Fitting a nanobody to a receiver domain from Algoriphagus

How does one binder satisfy both greasy and polar surfaces? The target, a response regulator receiver domain-containing protein from Algoriphagus, places a helix bearing isoleucine and leucine beside loops rich in serine, aspartate and lysine. A nanobody here has to cover hydrocarbon while repaying polar groups for the water they give up. Every structure and outcome below reflects how a prediction model sees the interface, and none comes from an experiment.

The target sequence: MSESKKILVGEDSSIIINLTKNVLAFENYQMKAARNGKQVLEFLEKEPFDLILMDISMPVMDGVECTRLIRSHSNPAVSKLPIIAISGNIHNYTPEEFRRLGFDDFIQKPLDYDKVLATVKKILS

The starting nanobody: QVQLVESGGGSVQAGGSLRLSCAASGVTGSIIYMGWFRQAPGKQREFVAAILTSTGRTYYADSVKGRFTITRDNAKNTMYLQMDSLKPEDTAVYYCNALVELRPDYEEDYWGQGTQVTVSS

Modelled complex:
């Protein structure tokens, strides 16, 4: 039987959170939103996820620092999670730099939700 | 200062139509998208529809697909929500929303004060 995948989204905009949720629901993906990097880490301690959409620019703890901590986690179910970076300023990073920071892929803001969905499906398949 | 002003709310019988308008003013950055949310008494605010300014693509909540249509006018940051085949379940305060990029990697949500839509059976 098909299974429902669960996606953790690190994003502080209520509009982006809700629109992302609506688009992900098209593929029957469940979603939980964390509004900063510390909240991402808190949720990862409480329940399992299949993929993280990580906005690099978040308050309190940004997505780069959050990803570093995730990759250093002792539990492989956490440290090996697929993480897709979301950035409005991707020209500050080469693809090699993104991978070295621990990201598996990236999406340029403003979000093209067809690309968001395609990227998520690619990684989860 | 960014201001969003809704208009067009009111009361209508089930099966009727209403058209909401949202005018944005005071925008000093780039609007990424405009959209509509609604909140019925005792419920959480829920997504209704949105339009992305970069592509013109529209998105709808399942509960309104086929009945509601979001459009943008060529007139200066104004969008509309055409609501047809209205049901009592559509009764809510409808909020206009815009996500504005004020500078690279810095976006803010702006909300209108809301307009009441009441659908009586």
């Amino acid at each position: 039987m098909s299974e429902s995948k669960k996606i953790l989204v690190g994003e502080d905009s209520s509009i982006i959170i809700n629109l992302t949720k609506n688009v992900l629901a098209f593929e029957n993906y469940q979603m939980k939103a964390a509004r900063n990097g510390k909240q991402v880490l808190e949720f990862l301690e409480k329940e399992p996820f299949d993929l993280i959409l990580m906005d690099i620019s978040m308050p309190v703890m940004d997505g780069v620092e959050c990803t570093r901590l995730i990759r250093s986690h002792s539990n492989p179910a956490v440290s090996k999670l697929p993480i897709i970076a979301i950035s409005g300023n991707i020209h500050n990073y080469t693809p090699e730099e993104f991978r070295r920071l621990g990201f598996d892929d990236f999406i340029q803001k403003p979000l093209d939700y067809d690309k968001v969905l395609a990227t998520v499906k690619k990684i989860l398949s | 200062q960014v201001q969003l002003v809704e208009s067009g709310g009111g009361s209508v019988q089930a099966g009727g139509s209403l058209r909401l308008s949202c005018a944005a003013s005071g925008v000093t950055g780039s609007i990424i998208y405009m959209g509509w949310f609604r909140q019925a008494p005792g419920k959480q605010r829920e997504f209704v529809a949105a339009i992305l300014t970069s592509t013109g693509r529209t998105y709808y909540a399942d509960s309104v697909k086929g009945r509601f249509t979001i459009t943008r006018d060529n007139a200066k940051n104004t969008m509309y929500l055409q609501m047809d085949s209205l049901k009592p379940e559509d009764t809510a305060v409808y909020y206009c929303n815009a996500l504005v990029e004020l500078r690279p990697d810095y976006e803010e949500d702006y909300w209108g004060q809301g307009t009441q839509v009441t659908v009586s059976s």

Numbering runs sequentially along each chain, without an antibody scheme. All mutations are in the nanobody, and each round is compared with the baseline, the best design up to that point.

1. What does D105->W do in CDR3? It is predicted to be neutral, so the baseline stays. The aspartate hydrogen-bonds to the backbone of target G88. Tryptophan instead lies against target I56, G88, N89 and Y93, and its backbone bonds to target S57. Meanwhile, binder Y59 loses touch with target Y113. The added packing may simply offset what is lost.

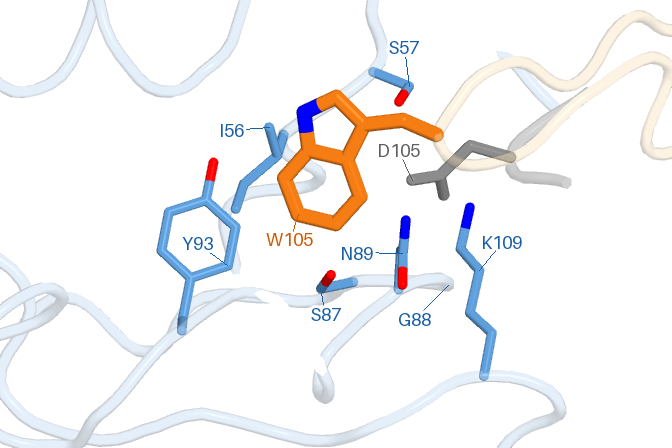
D105->W near target I56, G88, N89 and Y93, with the old side chain gray, the new one orange and target residues blue. In every panel, a dashed line is a polar contact in that particular model; the discussion ignores those that don't recur across predictions.

2. How does D109->A, also in CDR3, fare? The predicted effect is negative. D109 hydrogen-bonds to target S13 and the backbone of target S14, at the start of a helix, where exposed amides tend to welcome a carboxylate. Alanine cannot accept such bonds, which may be why the model finds no convincing pose.

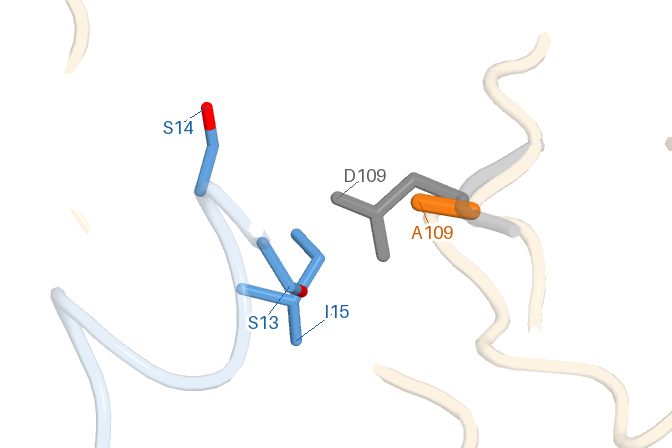
D109->A, overlaid on the earlier pose, with target S13, S14 and I15.

3. What about L52->I in CDR2, together with D105->Q and D109->N? This variant is predicted to bind more weakly. Binder L52 has no consistent contact, but both aspartates hydrogen-bond to the target backbone. Amides can still make hydrogen bonds, though without the charge to strengthen them. The pose becomes uncertain, and no single mutation can be blamed.

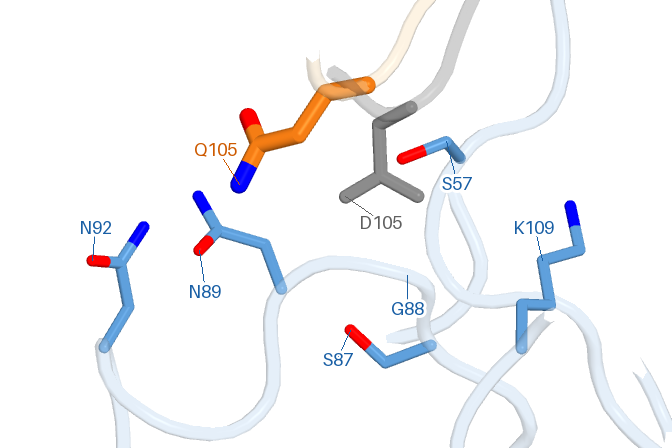
D105->Q, overlaid on the earlier pose, near target S87, G88 and N89.

4. What happens with Y33->F in CDR1, plus L99->R and E107->P in CDR3? The combination is predicted to be deleterious. In the baseline, Y33 rests on target I15, L99 touches target S13 and I16, and E107 forms a salt bridge with target K109. The mutations remove a hydroxyl, put charge beside hydrocarbon and delete the bridging acid. Any of these could explain the lack of a reliable pose.

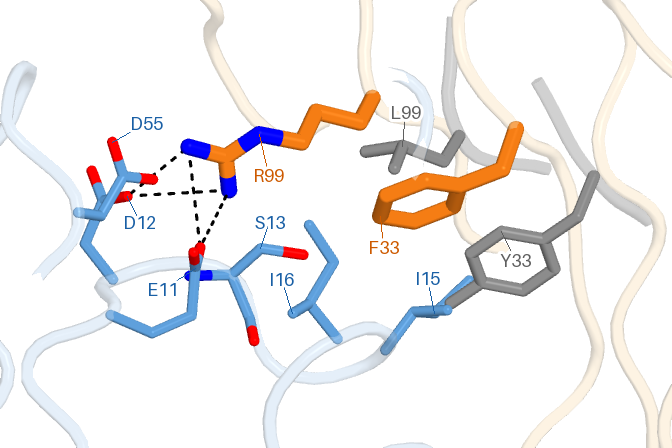
L99->R and Y33->F near target S13, I15 and I16.

5. How does Y33->L do alone? It is expected to reduce affinity, and the model cannot place the nanobody with confidence. Leucine is hydrophobic enough for target I15, but it is shorter than tyrosine and lacks both ring and hydroxyl. Shape or reach therefore seems to matter here.

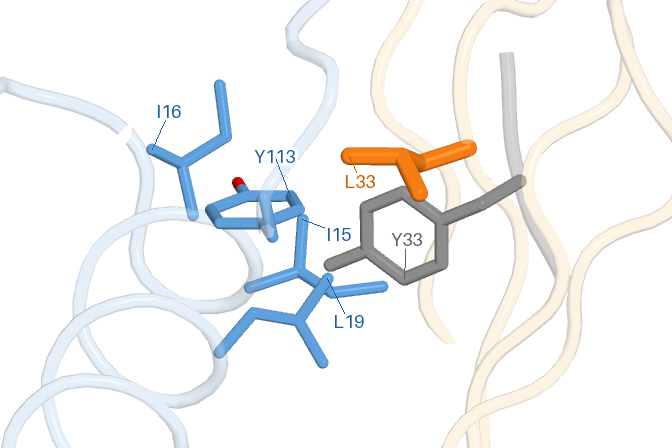
Y33->L with target I15, I16, L19 and Y113.

6. What follows from E107->Y? The nanobody is less likely to bind, by the model. Tyrosine replaces the negative charge facing target K109 with a bulky neutral ring, and no dependable pose emerges. A ring can lie along a lysine, but apparently that does not make up for the salt bridge.

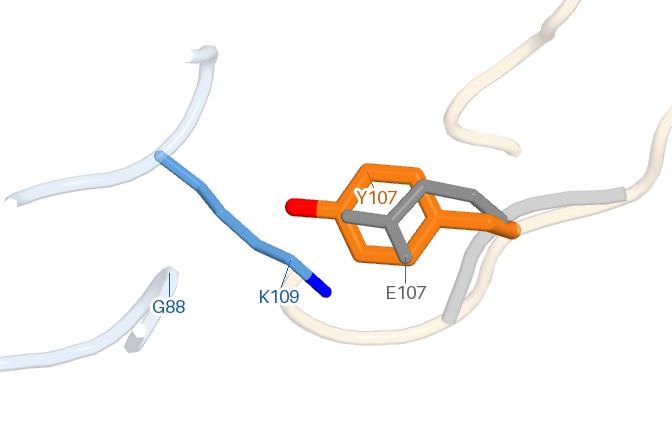
E107->Y, overlaid on the earlier pose, beside target G88 and K109.

7. What does the model make of Y59->R in CDR2? The predicted effect is negative. Y59 sits against target L19 and Y113, a patch suited to an aromatic face. Arginine brings a flexible, charged chain that probably covers it less well, although the pose is too uncertain to show this.

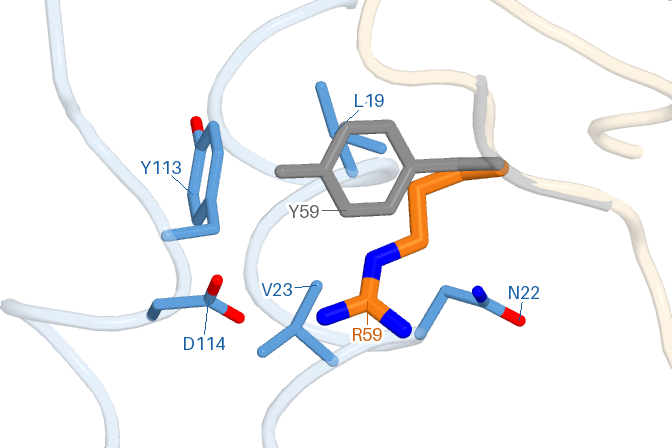
Y59->R, overlaid on the earlier pose, near target L19, Y113 and D114.

8. How do Y59->F, N97->Q and E107->D work together? They are predicted to be deleterious. Each is conservative: Y59 loses its hydroxyl near target L19 and Y113, the CDR3 amide on target I15 lengthens, and the acid paired with target K109 shortens. Yet the model settles on no clear arrangement, and the three effects cannot be separated.

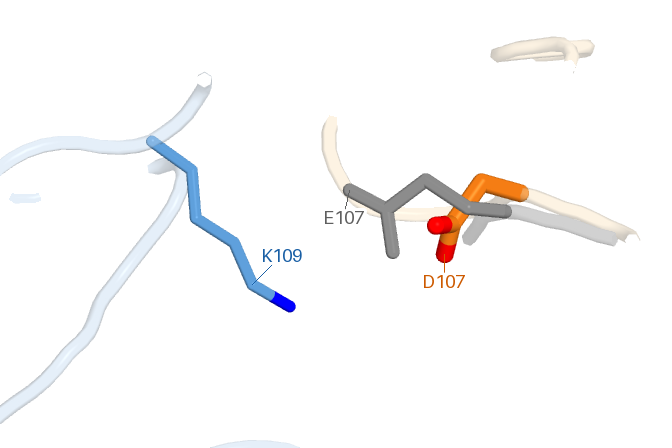
E107->D, overlaid on the earlier pose, with target K109.

9. What comes of I32->L in CDR1? It is predicted to be beneficial and becomes the new baseline. Isoleucine only grazes target P110, whereas leucine packs against it. The neighboring binder Y33 also gains contact with target I16 and a hydrogen bond to the backbone of target L111. Moving the branch one carbon outward seems to help this loop settle onto the target.

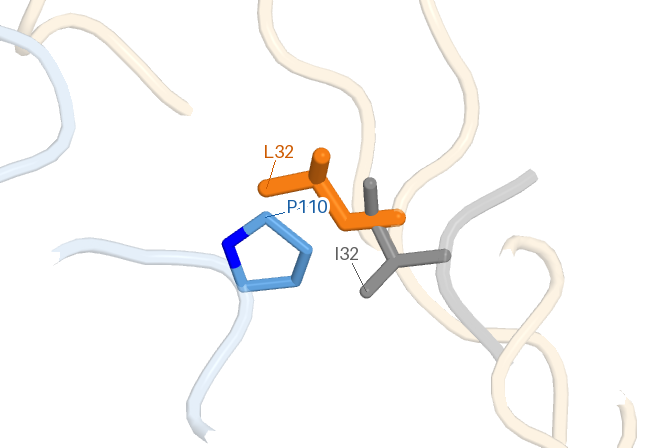
I32->L beside target P110.

10. What does T55->D do in CDR2? The variant is predicted to bind more weakly, so it is dropped. Neither the threonine nor the aspartate touches the target consistently, and the contacts do not explain the result.

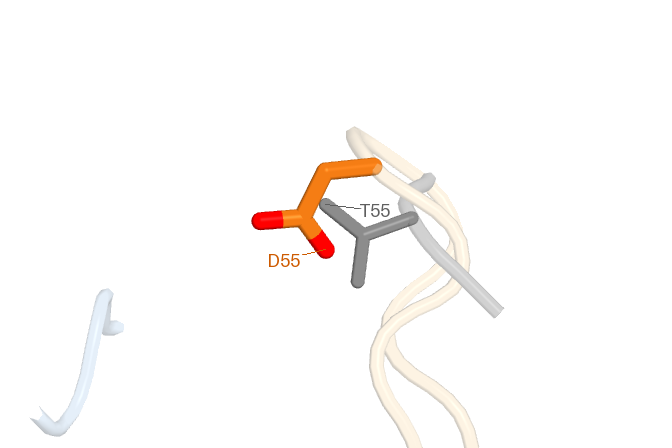
T55->D, with no target residue close enough to be drawn.

11. How does D105->Y fare? The predicted effect is strongly negative, with no trustworthy pose. In this baseline, D105 nestles against target S87, G88 and N89, hydrogen-bonding to S87 and the G88 backbone, while its own backbone bonds to target S57. Tyrosine probably disrupts that network. Bulk alone is an incomplete explanation, since tryptophan is tolerated on the starting design.

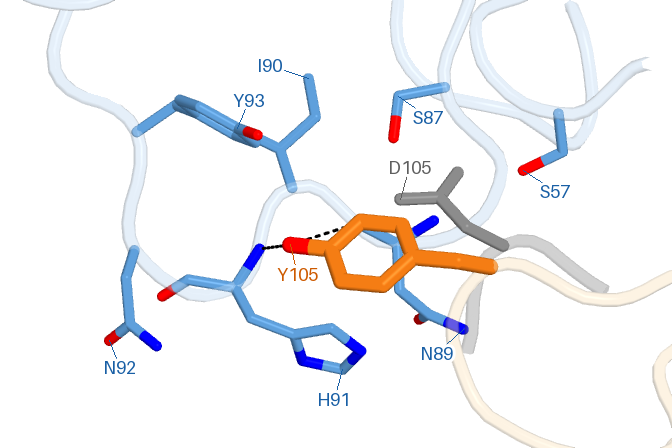
D105->Y near target S57, S87, N89 and Y93.

12. What about E107->L? It is expected to reduce affinity sharply. E107 lies near target D55, a like charge, as well as its partner, target K109. Leucine removes both the repulsion and the salt bridge, and the model no longer docks the nanobody convincingly. The attraction appears to be the more important of the two.

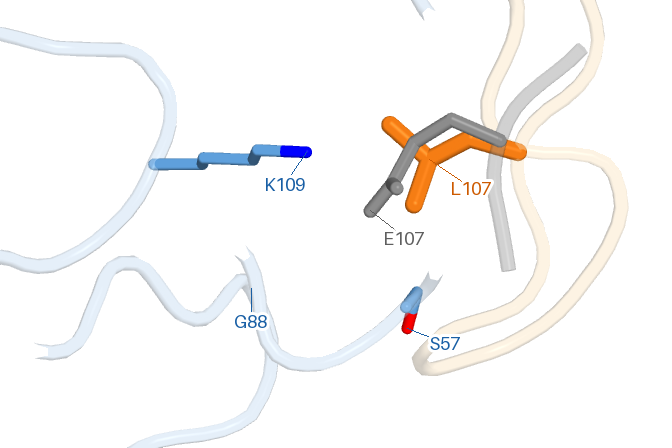
E107->L, overlaid on the earlier pose, with target S57, G88 and K109.

13. What results from R57->L in CDR2, with E101->Q and D109->V in CDR3? This design is far less likely to bind, by the model, and has no settled pose. Binder R57 gives up the charge that pairs with target D114, and valine cannot make the bonds to target S13 and S14. Binder E101 has no regular contact to lose. How the cost is shared is unclear.

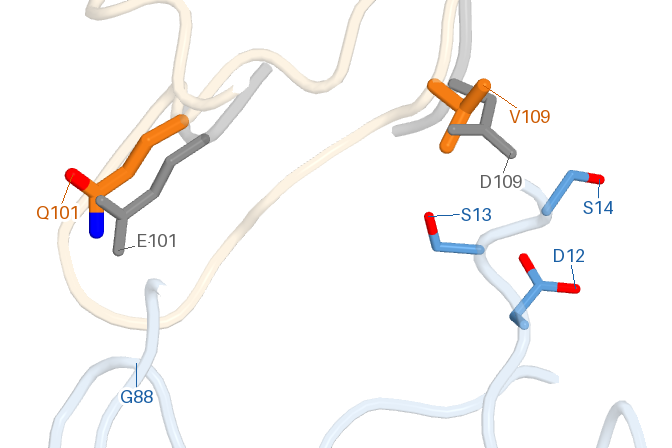
D109->V and E101->Q, overlaid on the earlier pose, near target S13, S14 and G88.

14. What does D105->L bring? It is predicted to be highly deleterious. Leucine resembles aspartate in outline, but offers no side-chain hydrogen bonds to target S87 or G88, and the pose becomes unreliable. It may lose the polar fit without supplying the broad packing that tryptophan does.

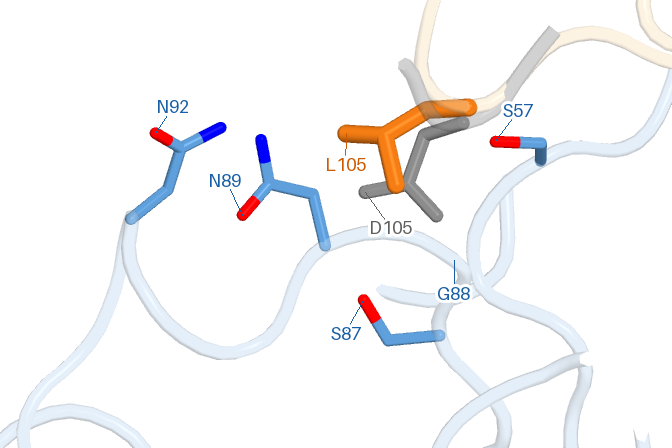
D105->L among target S57, S87, G88 and N89.

15. And D109->I? The variant is predicted to bind much more weakly, again without a credible pose. Isoleucine puts hydrocarbon where the aspartate touches target S13 and bonds to it and the S14 backbone. With both alanine and isoleucine faring poorly, this spot seems to need a hydrogen-bond acceptor.

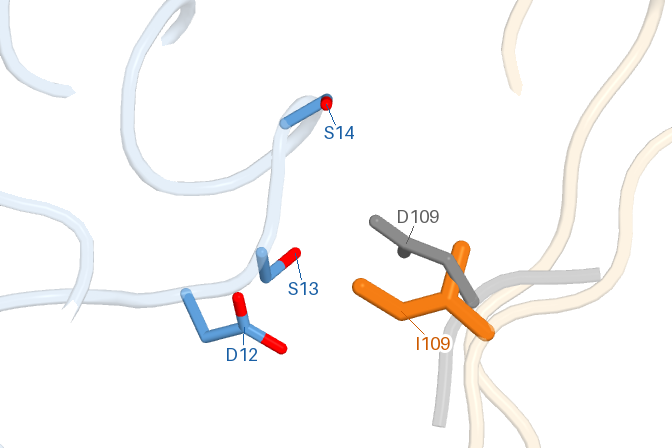
D109->I, overlaid on the earlier pose, with target D12, S13 and S14.

16. How do L52->V, E101->Q and D109->E fare together? The predicted effect is positive, and all three join the baseline. L52 only brushes target L19 and L111, while V52 packs against target P110. Q101 gains a hydrogen bond to the backbone of target G88, plausibly because an amide can donate one. E109 trades the bond to target S13 for one to the S14 side chain, keeps the S14 backbone bond and touches both serines. Each could contribute, but none is tested alone.

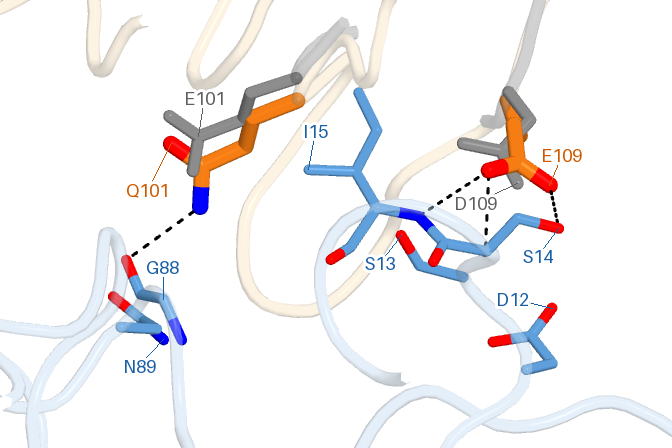
D109->E and E101->Q near target S13, S14, G88 and N89.

17. What does E107->D do by itself? It is expected to enhance affinity and is kept. The shorter acid retains the salt bridge to target K109 and stays near target D55, but now also lies against target S57 and bonds to it through the backbone. Binder A50 moves from target L19 to I15, Y33 loses its contact with target L19, and binder R57 no longer pairs with target D114. A closer CDR3 fit may outweigh those losses. The different result in round 8 may reflect the accompanying mutations or the earlier baseline.

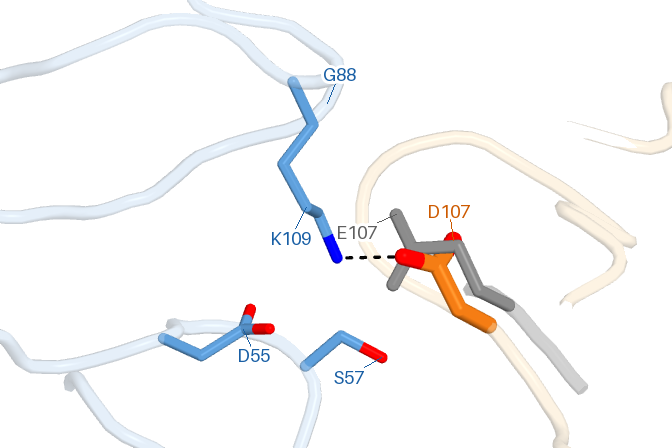
E107->D with target D55, S57, G88 and K109.

The best design carries I32->L, L52->V, E101->Q, E107->D and D109->E. It is predicted to bind much more tightly than the start, with a confidently modelled interface.

Its sequence: QVQLVESGGGSVQAGGSLRLSCAASGVTGSILYMGWFRQAPGKQREFVAAIVTSTGRTYYADSVKGRFTITRDNAKNTMYLQMDSLKPEDTAVYYCNALVQLRPDYDEEYWGQGTQVTVSS

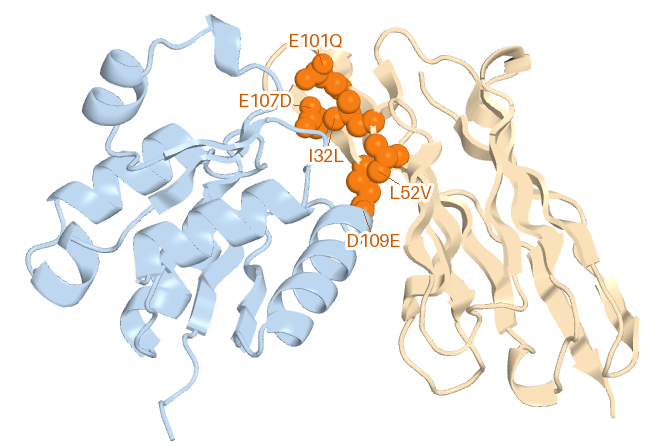
The final complex, with the target pale blue, the binder pale orange and side chains that differ from the start as orange spheres.

So what does this target want? The predictions favor hydrophobic cover over target I15, I16, L19 and P110. Binder Y33, A50, V52, Y59 and L99 provide it, with N97 and the framework residues F37 and F47. Tyrosine is preferred to leucine at binder position 33 and to arginine at 59. Leucine is preferred to isoleucine at 32, although its contact with target P110 is not evident in the final model.

Along the polar edge, the predictions favor well-placed acids in CDR3. D105 bonds to target S87 and G88, the short D107 pairs with target K109, and E109 bonds to target S14 and, in the final model, forms a salt bridge with target R35. The amide of binder Q101 adds a bond to the target G88 backbone.

The main thing to avoid, by these predictions, is trading those acids for hydrophobic side chains. Tryptophan at binder position 105 is the only tolerated case, and it brings no predicted gain.